The starting design was a 78-residue minibinder that sat against thiamin pyrophosphokinase 1 from Schistosoma, pairing its strands with the target's strands and laying a helix across a largely hydrophobic patch. Every structure and binding outcome described here came from computation, and none was measured experimentally.

Target sequence: MSGGRFDHEMGLIKTLYETKKLTNIPLLLVSECSVTFLLDEGEHTIRASTGYEAQHVGLIPVGQPCQVTTTGLQWNLDNGTLSFDDIVSTSNRLLDEIVYIKCNRPLLFTMEYKNDMIN

Starting binder sequence: QQEIVWLPVFKIARARRKYIRRLRKAKSHKEKEKALKKFLKDVQKVVNDHERKHGPKVILLMYPDPNGLRKVKYFTAQ

Computed backbone of the complex, before any changes:
């Protein structure tokens, strides 16, 4: 599954961007241990209060650099620049139940949720 | 200006965990197909309920089929 797992996820990420061109309806990619979606330009409030959220989140500026402001994460940005060829926010963590994100371009957001397969 | 409501993701994840558990316990392909059918029905219900409360969303779900092959399926409210 290694090539299939990563290659397929990259293809699904492309699908998130392509679907955005066709509709304003949000698309959520739900995989085994994570949920991924594309944040449009603007302000977003994410309520991570279900109790099943794991700690790790990622903010990934695919395509073009993004100016990003956040609260509620372990490492926040204050109109900081995320760029795929420089700085991305992987291995960030949820700190608060409410996470705020403002971005000036579409920004890929991924969040882990608890997986009980090990139990 | 969007508020993201995670409740459908949690419910889908719970349904997925139950489905995986049933696949592991299944002793026949027919039992595996029954588990898959219930899983997909449960996800559809979650998506339908979410749309009534919070507006439309499309769920792109990755899951193993009864043979262990990775599948992807779109869900929208019905």
């Amino acid at each position: 599954m290694s090539g299939g797992r990563f290659d397929h996820e990259m293809g699904l990420i492309k699908t998130l961007y392509e679907t955005k061109k066709l509709t304003n309806i949000p698309l959520l990619l739900v995989s085994e241990c994570s949920v991924t979606f594309l944040l449009d330009e603007g302000e977003h409030t994410i309520r991570a209060s279900t109790g099943y959220e794991a700690q790790h989140v990622g903010l990934i500026p695919v395509g073009q650099p993004c100016q990003v402001t956040t609260t509620g994460l372990q490492w926040n940005l204050d109109n900081g620049t995320l760029s795929f060829d420089d700085i991305v926010s992987t291995s960030n963590r949820l700190l608060d139940e409410i996470v705020y994100i403002k971005c000036n371009r579409p920004l890929l957001f991924t969040m882990e949720y608890k997986n009980d397969m090990i139990n | 200006q969007q508020e993201i409501v995670w409740l459908p993701v949690f419910k889908i994840a719970r349904a997925r965990r139950k489905y995986i558990r049933r696949l592991r316990k299944a002793k026949s392909h027919k039992e595996k197909e029954k588990a898959l059918k219930k899983f997909l029905k449960d996800v559809q219900k979650v998506v339908n309920d979410h749309e009534r409360k919070h507006g439309p969303k499309v769920i792109l779900l990755m899951y193993p089929d009864p043979n262990g092959l990775r599948k992807v399926k779109y869900f929208t409210a019905q």

The binder's first strand paired through Q2 and I4 with the backbone of target T45. Its helix placed W6, V9 and A13 on a surface that included target V35, F37, I46, M111 and Y113. Its second strand, V58 to M62, ran along target P26 to V30, while R70 and V72 on its third strand faced target R5 and L12. Each round tested a replacement on the current lead, initially this design.

The first round tried I12W in the binder's helix, where isoleucine only grazed target V30. The variant ranked about level with the start and was not kept. Tryptophan made fuller contact with V30, but the binder shifted: its E3 gained backbone hydrogen bonds to target E43 and T45 while losing a salt bridge to target R47. The gains and losses may have cancelled.

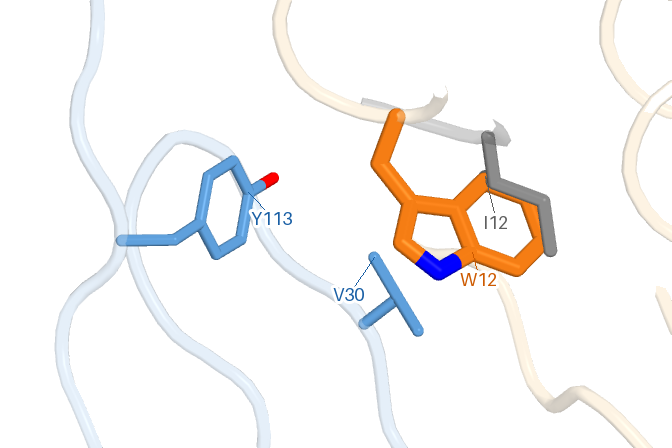
I12W is shown near target V30 and Y113, with the old side chain in gray, the new one in orange and target residues in blue. These views use one predicted model apiece and draw its polar contacts as dashes; the text goes by what most predictions agree on, which may be fewer bonds.

Next came R70F on the third strand, replacing an arginine that lay against the similarly charged target R5. Predicted binding was weaker. Phenylalanine rested on target H8 instead, while binder L60 gained contact with target L27 and binder M62 lost target S31. Separating two positive charges was evidently not enough, and the contacts did not clearly explain the decline.

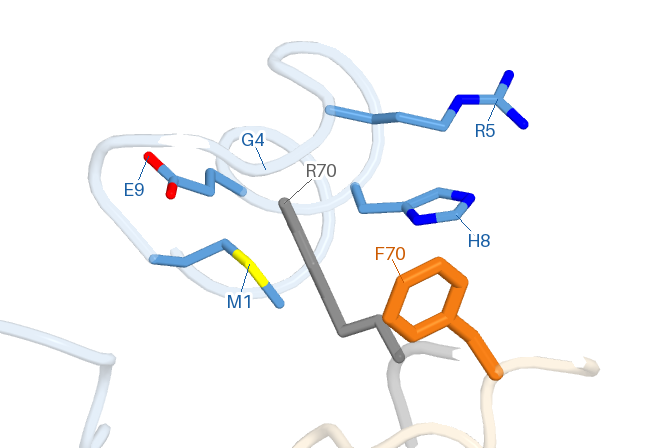
R70F is shown with target R5, H8 and E9.

In the first strand, E3L removed the glutamate that lay against target R47 and formed a salt bridge with it. This replacement was predicted to be harmless, though it offered no advantage. Leucine settled against target T45, suggesting that the salt bridge was dispensable in this setting or that the new packing made up for it.

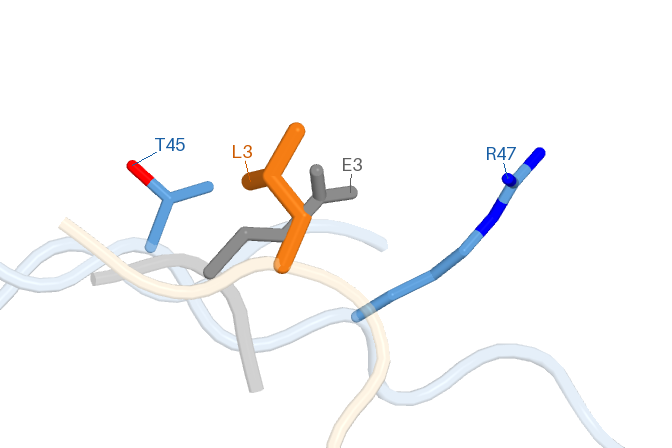
E3L is shown beside target T45 and R47.

Round four tested L61V in the second strand, where leucine rested on target V30. The design ranked lower, leaving the start as the current lead. No reliable pose emerged, so the new contacts could not be read. Valine's shorter reach was a possible cause, but only a conjecture.

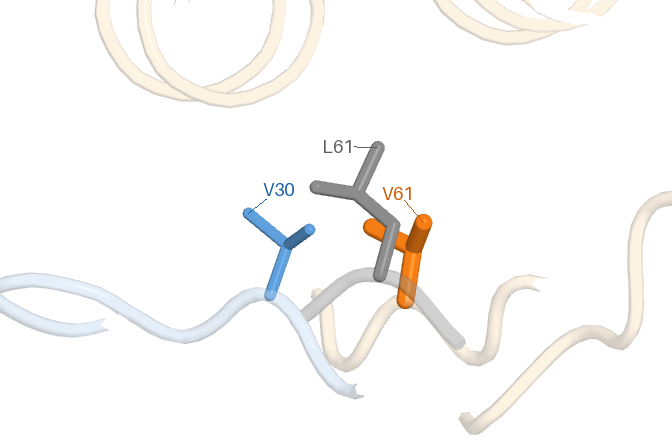
L61V is shown next to target V30.

W6L changed a helix residue that touched target V35, F37, I46, R47, F109 and M111 and hydrogen-bonded to the R47 backbone. The variant was predicted to bind far more tightly and became the current lead. Leucine kept target F37, I46 and M111, added A48, and formed a main-chain hydrogen bond with R47. Nearby, binder L7 reached target S49 and binder F10 reached target M111. Tryptophan had touched more residues, but it may have been too bulky for this hydrophobic site, with the smaller leucine letting the helix and adjoining strand seat better.

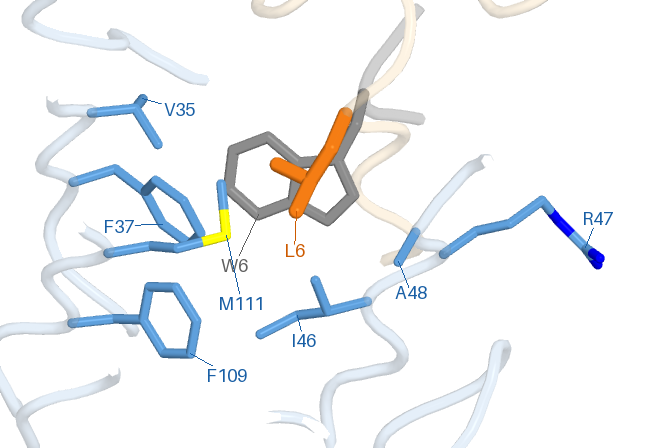
W6L is shown among target V35, F37, I46, R47, A48, F109 and M111.

With W6L carried forward, P56Y altered the loop before the second strand, where proline lightly brushed target I25 and P26. It was predicted to be harmful. Tyrosine found no lasting partner, and the backbone hydrogen bond to target P26 passed from binder V58 to I59, with V58 also leaving target L27. Proline's rigidity had probably helped align the start of the strand.

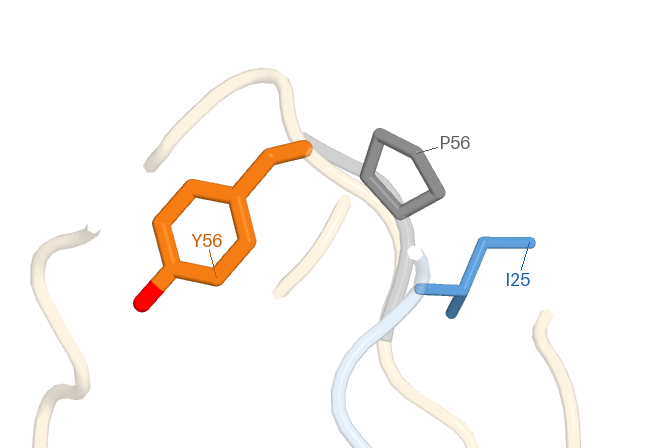
P56Y is shown near target I25.

Q2N shortened a first-strand residue whose backbone paired with target E43 and T45. The ranking hardly moved. Asparagine preserved that pairing, although binder E3 lost its packing against T45. Because these hydrogen bonds belonged to the main chain, they plausibly depended little on side-chain length.

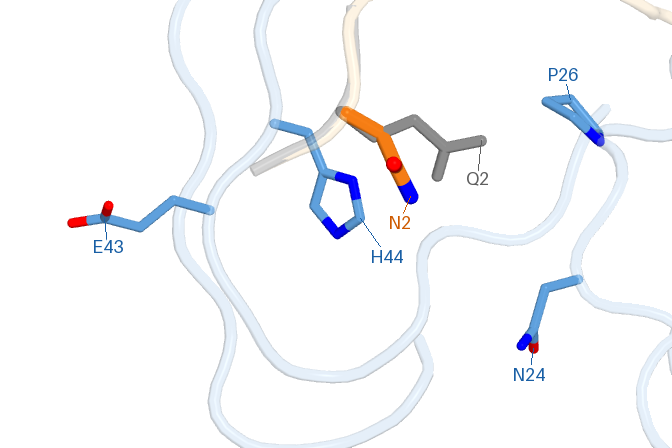
Q2N is shown with target N24, P26, E43 and H44.

In round eight, L69N replaced a third-strand leucine that had no persistent contact with the target. Predicted binding stayed about the same. Asparagine did not engage the target either, which likely explained the tolerance. Elsewhere, binder P56 gained target I25 and binder L7 lost target S49.

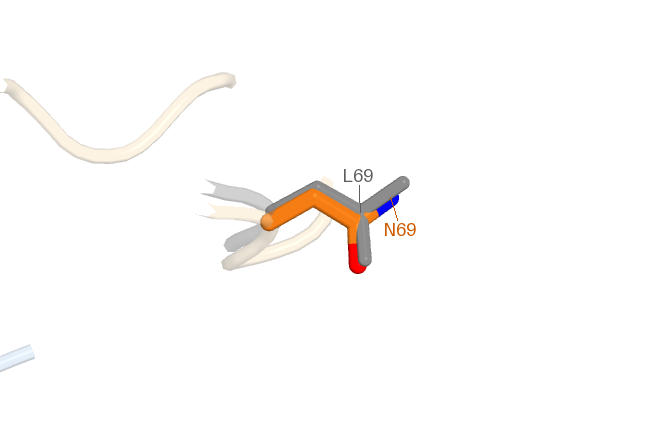
L69N is shown with no target residue close enough to be drawn.

E3I returned to the first-strand glutamate, which now lay against target T45 while bridging to R47. This variant ranked far lower than the current lead. Isoleucine only skimmed T45, and losses spread across the interface: binder L7 left target S49, binder R16 lost its hydrogen bond to target S31, and binder V72 left target L12. The missing charge alone was an incomplete explanation, since leucine had been tolerated here. Isoleucine's branching near the backbone may have fitted poorly, or the salt bridge may have mattered more once W6L was present.

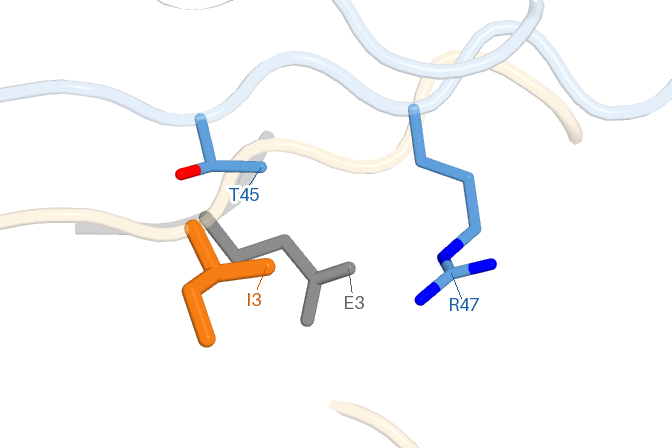
E3I is shown beside target T45 and R47.

On the second strand, M62K replaced a methionine that touched target E9 and S31 and paired with the V30 backbone. There was little change in predicted binding. Lysine kept the pairing and the S31 contact, reached target L12 and formed a salt bridge with E9. It also approached the positive target R5, so repulsion may have offset the attraction.

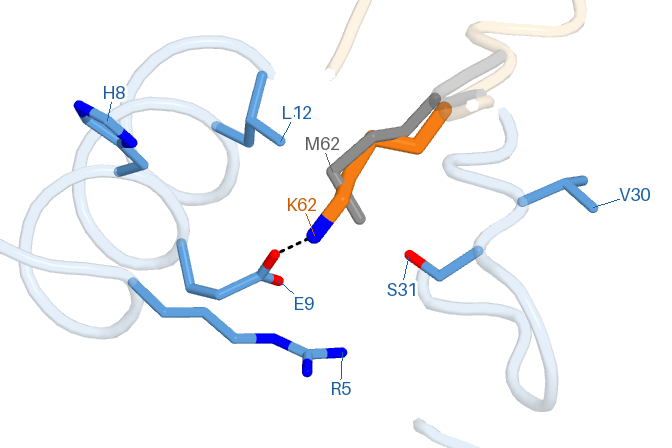
M62K is shown among target R5, E9, L12, V30 and S31.

Round eleven made K57V in the loop entering that strand, where lysine leaned on target L28. Predicted binding was stronger, and W6L/K57V became the current lead. Valine contacted both target P26 and L28, while binder P56 regained target I25 and binder M62 regained target L29. A compact hydrophobic side chain probably suited this nonpolar stretch better than a flexible, charged one, and valine's preference for an extended backbone may also have helped.

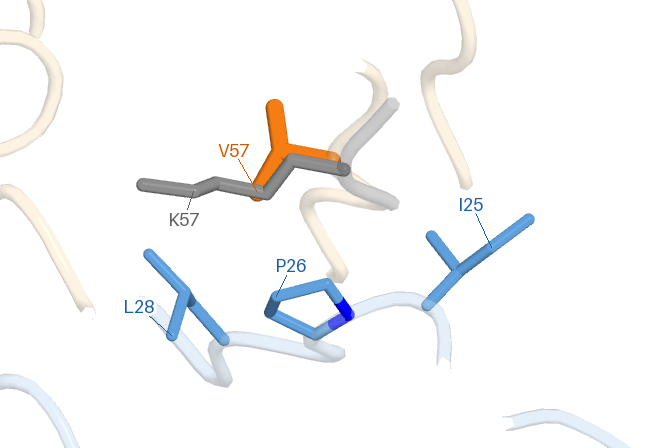
K57V is shown with target I25, P26 and L28.

One position along, V58Q changed a valine that touched target L27 and paired with the backbone at P26 and L28. The design ranked alongside the current lead and was set aside. Glutamine retained those interactions and added packing and a hydrogen bond to target I25, but binder V57 lost target P26. The preserved strand pairing seemed to matter more than the added contacts.

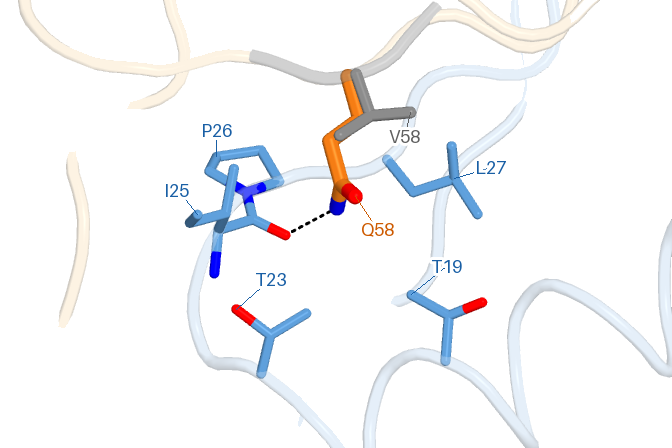
V58Q is shown near target I25, P26 and L27.

P64R, farther along the second strand, replaced a proline with no stable target contact. It was predicted to be neither helpful nor harmful. Arginine came near the like charge of target R5, while binder R70 gained a hydrogen bond to target H8. These effects may have been small or mutually offsetting.

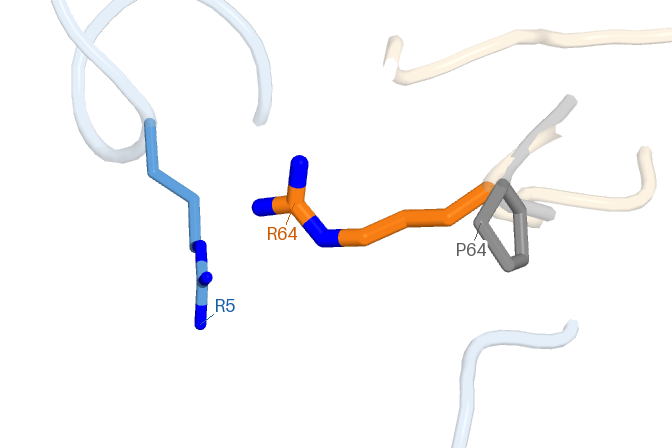
P64R is shown near target R5.

Back in the helix, F10Y added a hydroxyl to a ring that lay against target S49, M111 and Y113. Predicted binding was essentially unchanged. Tyrosine kept only the M111 contact, hinting that an aromatic ring on that methionine supplied much of what this position contributed.

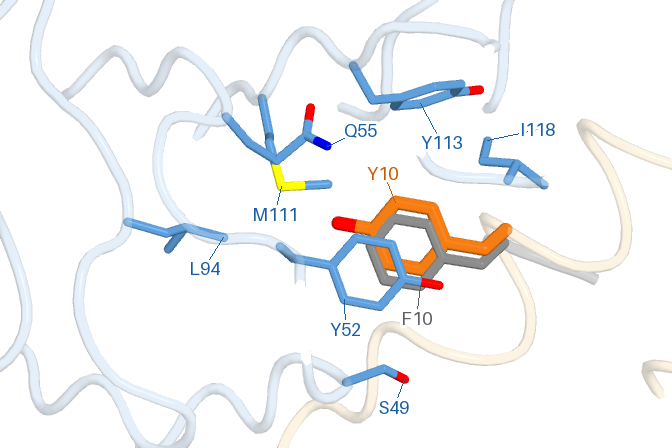
F10Y is shown with target residues including S49, M111 and Y113.

V72W enlarged the third-strand residue that rested on target L12. The variant ranked about the same as the current lead. Tryptophan spanned target H8 and L12, but binder M62 lost target L12 and L29, and binder I59 lost target L28. The larger ring appeared to gain its contact at the second strand's expense.

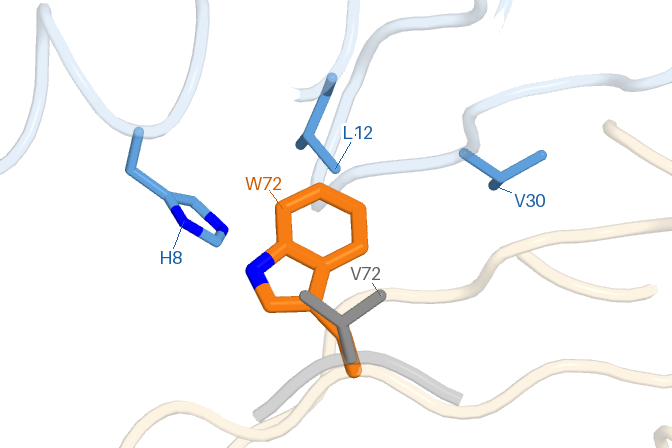
V72W is shown with target H8, L12 and V30.

At the binder's amino terminus, Q1N shortened a glutamine that touched target E43 and hydrogen-bonded to T45. The replacement was predicted to be harmless but was not carried forward. Asparagine directed its hydrogen bonding to the side chain and backbone of E43, apparently an even exchange of polar partners.

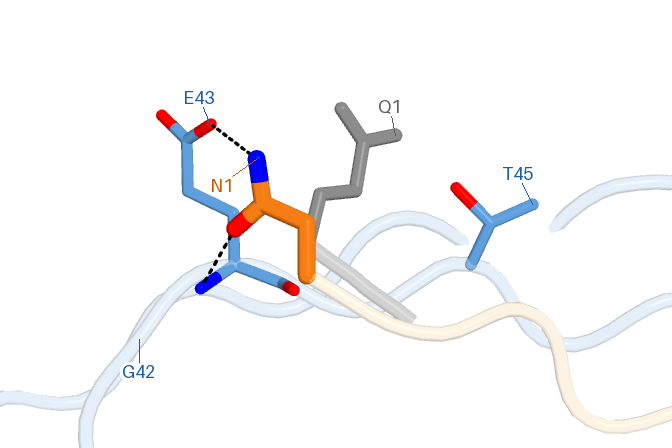
Q1N is shown beside target G42, E43 and T45.

I59M replaced a second-strand isoleucine that lay across target L28 and V30. This design was predicted to bind more weakly. Methionine held L28 but lost V30, and binder Q2 lost its hydrogen bond to the backbone of target N24. The branched isoleucine probably filled the space between L28 and V30 better than a flexible, unbranched chain.

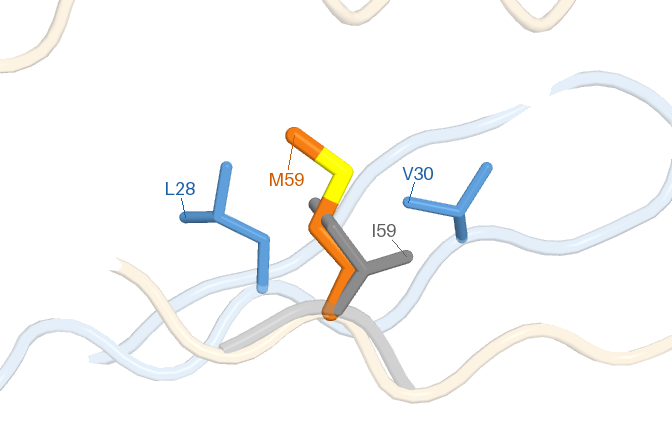
I59M is shown against target L28 and V30.

The best design overall was W6L/K57V, which ranked far higher than the start and had a confidently predicted interface.

Final binder sequence: QQEIVLLPVFKIARARRKYIRRLRKAKSHKEKEKALKKFLKDVQKVVNDHERKHGPVVILLMYPDPNGLRKVKYFTAQ

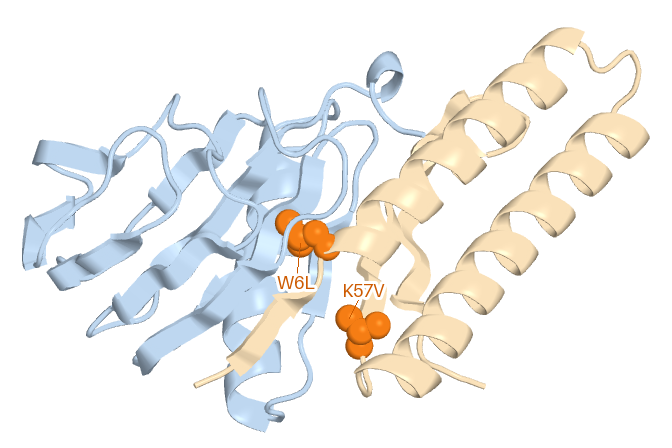
The final complex is shown with the target in pale blue, the binder in pale orange and the W6L and K57V side chains as orange spheres.

Taken together, the predictions favored a binder held by backbone pairing, with its Q2, I4 and L6 along target E43 to R47 and its V58, L60 and M62 along target P26 to V30. Around that framework, hydrophobic fit appeared to count for more than size. Leucine was much preferred to tryptophan at binder position 6, against target F37, I46 and M111, and valine was preferred to lysine at position 57, against target P26 and L28. Binder I59 and L61 were best retained over target V30, while V9, A13 and either aromatic residue tried at position 10 covered the region around target M111 and Y113.

The predictions also favored keeping binder P56 and R70 over the aromatic replacements tried, and strongly disfavored isoleucine in place of binder E3 once L6 was present. Binder positions 1, 2, 58 and 69 tolerated the polar replacements tested. Extra bulk at binder positions 12 and 72, or added positive charge near target R5, brought no predicted gain in binding.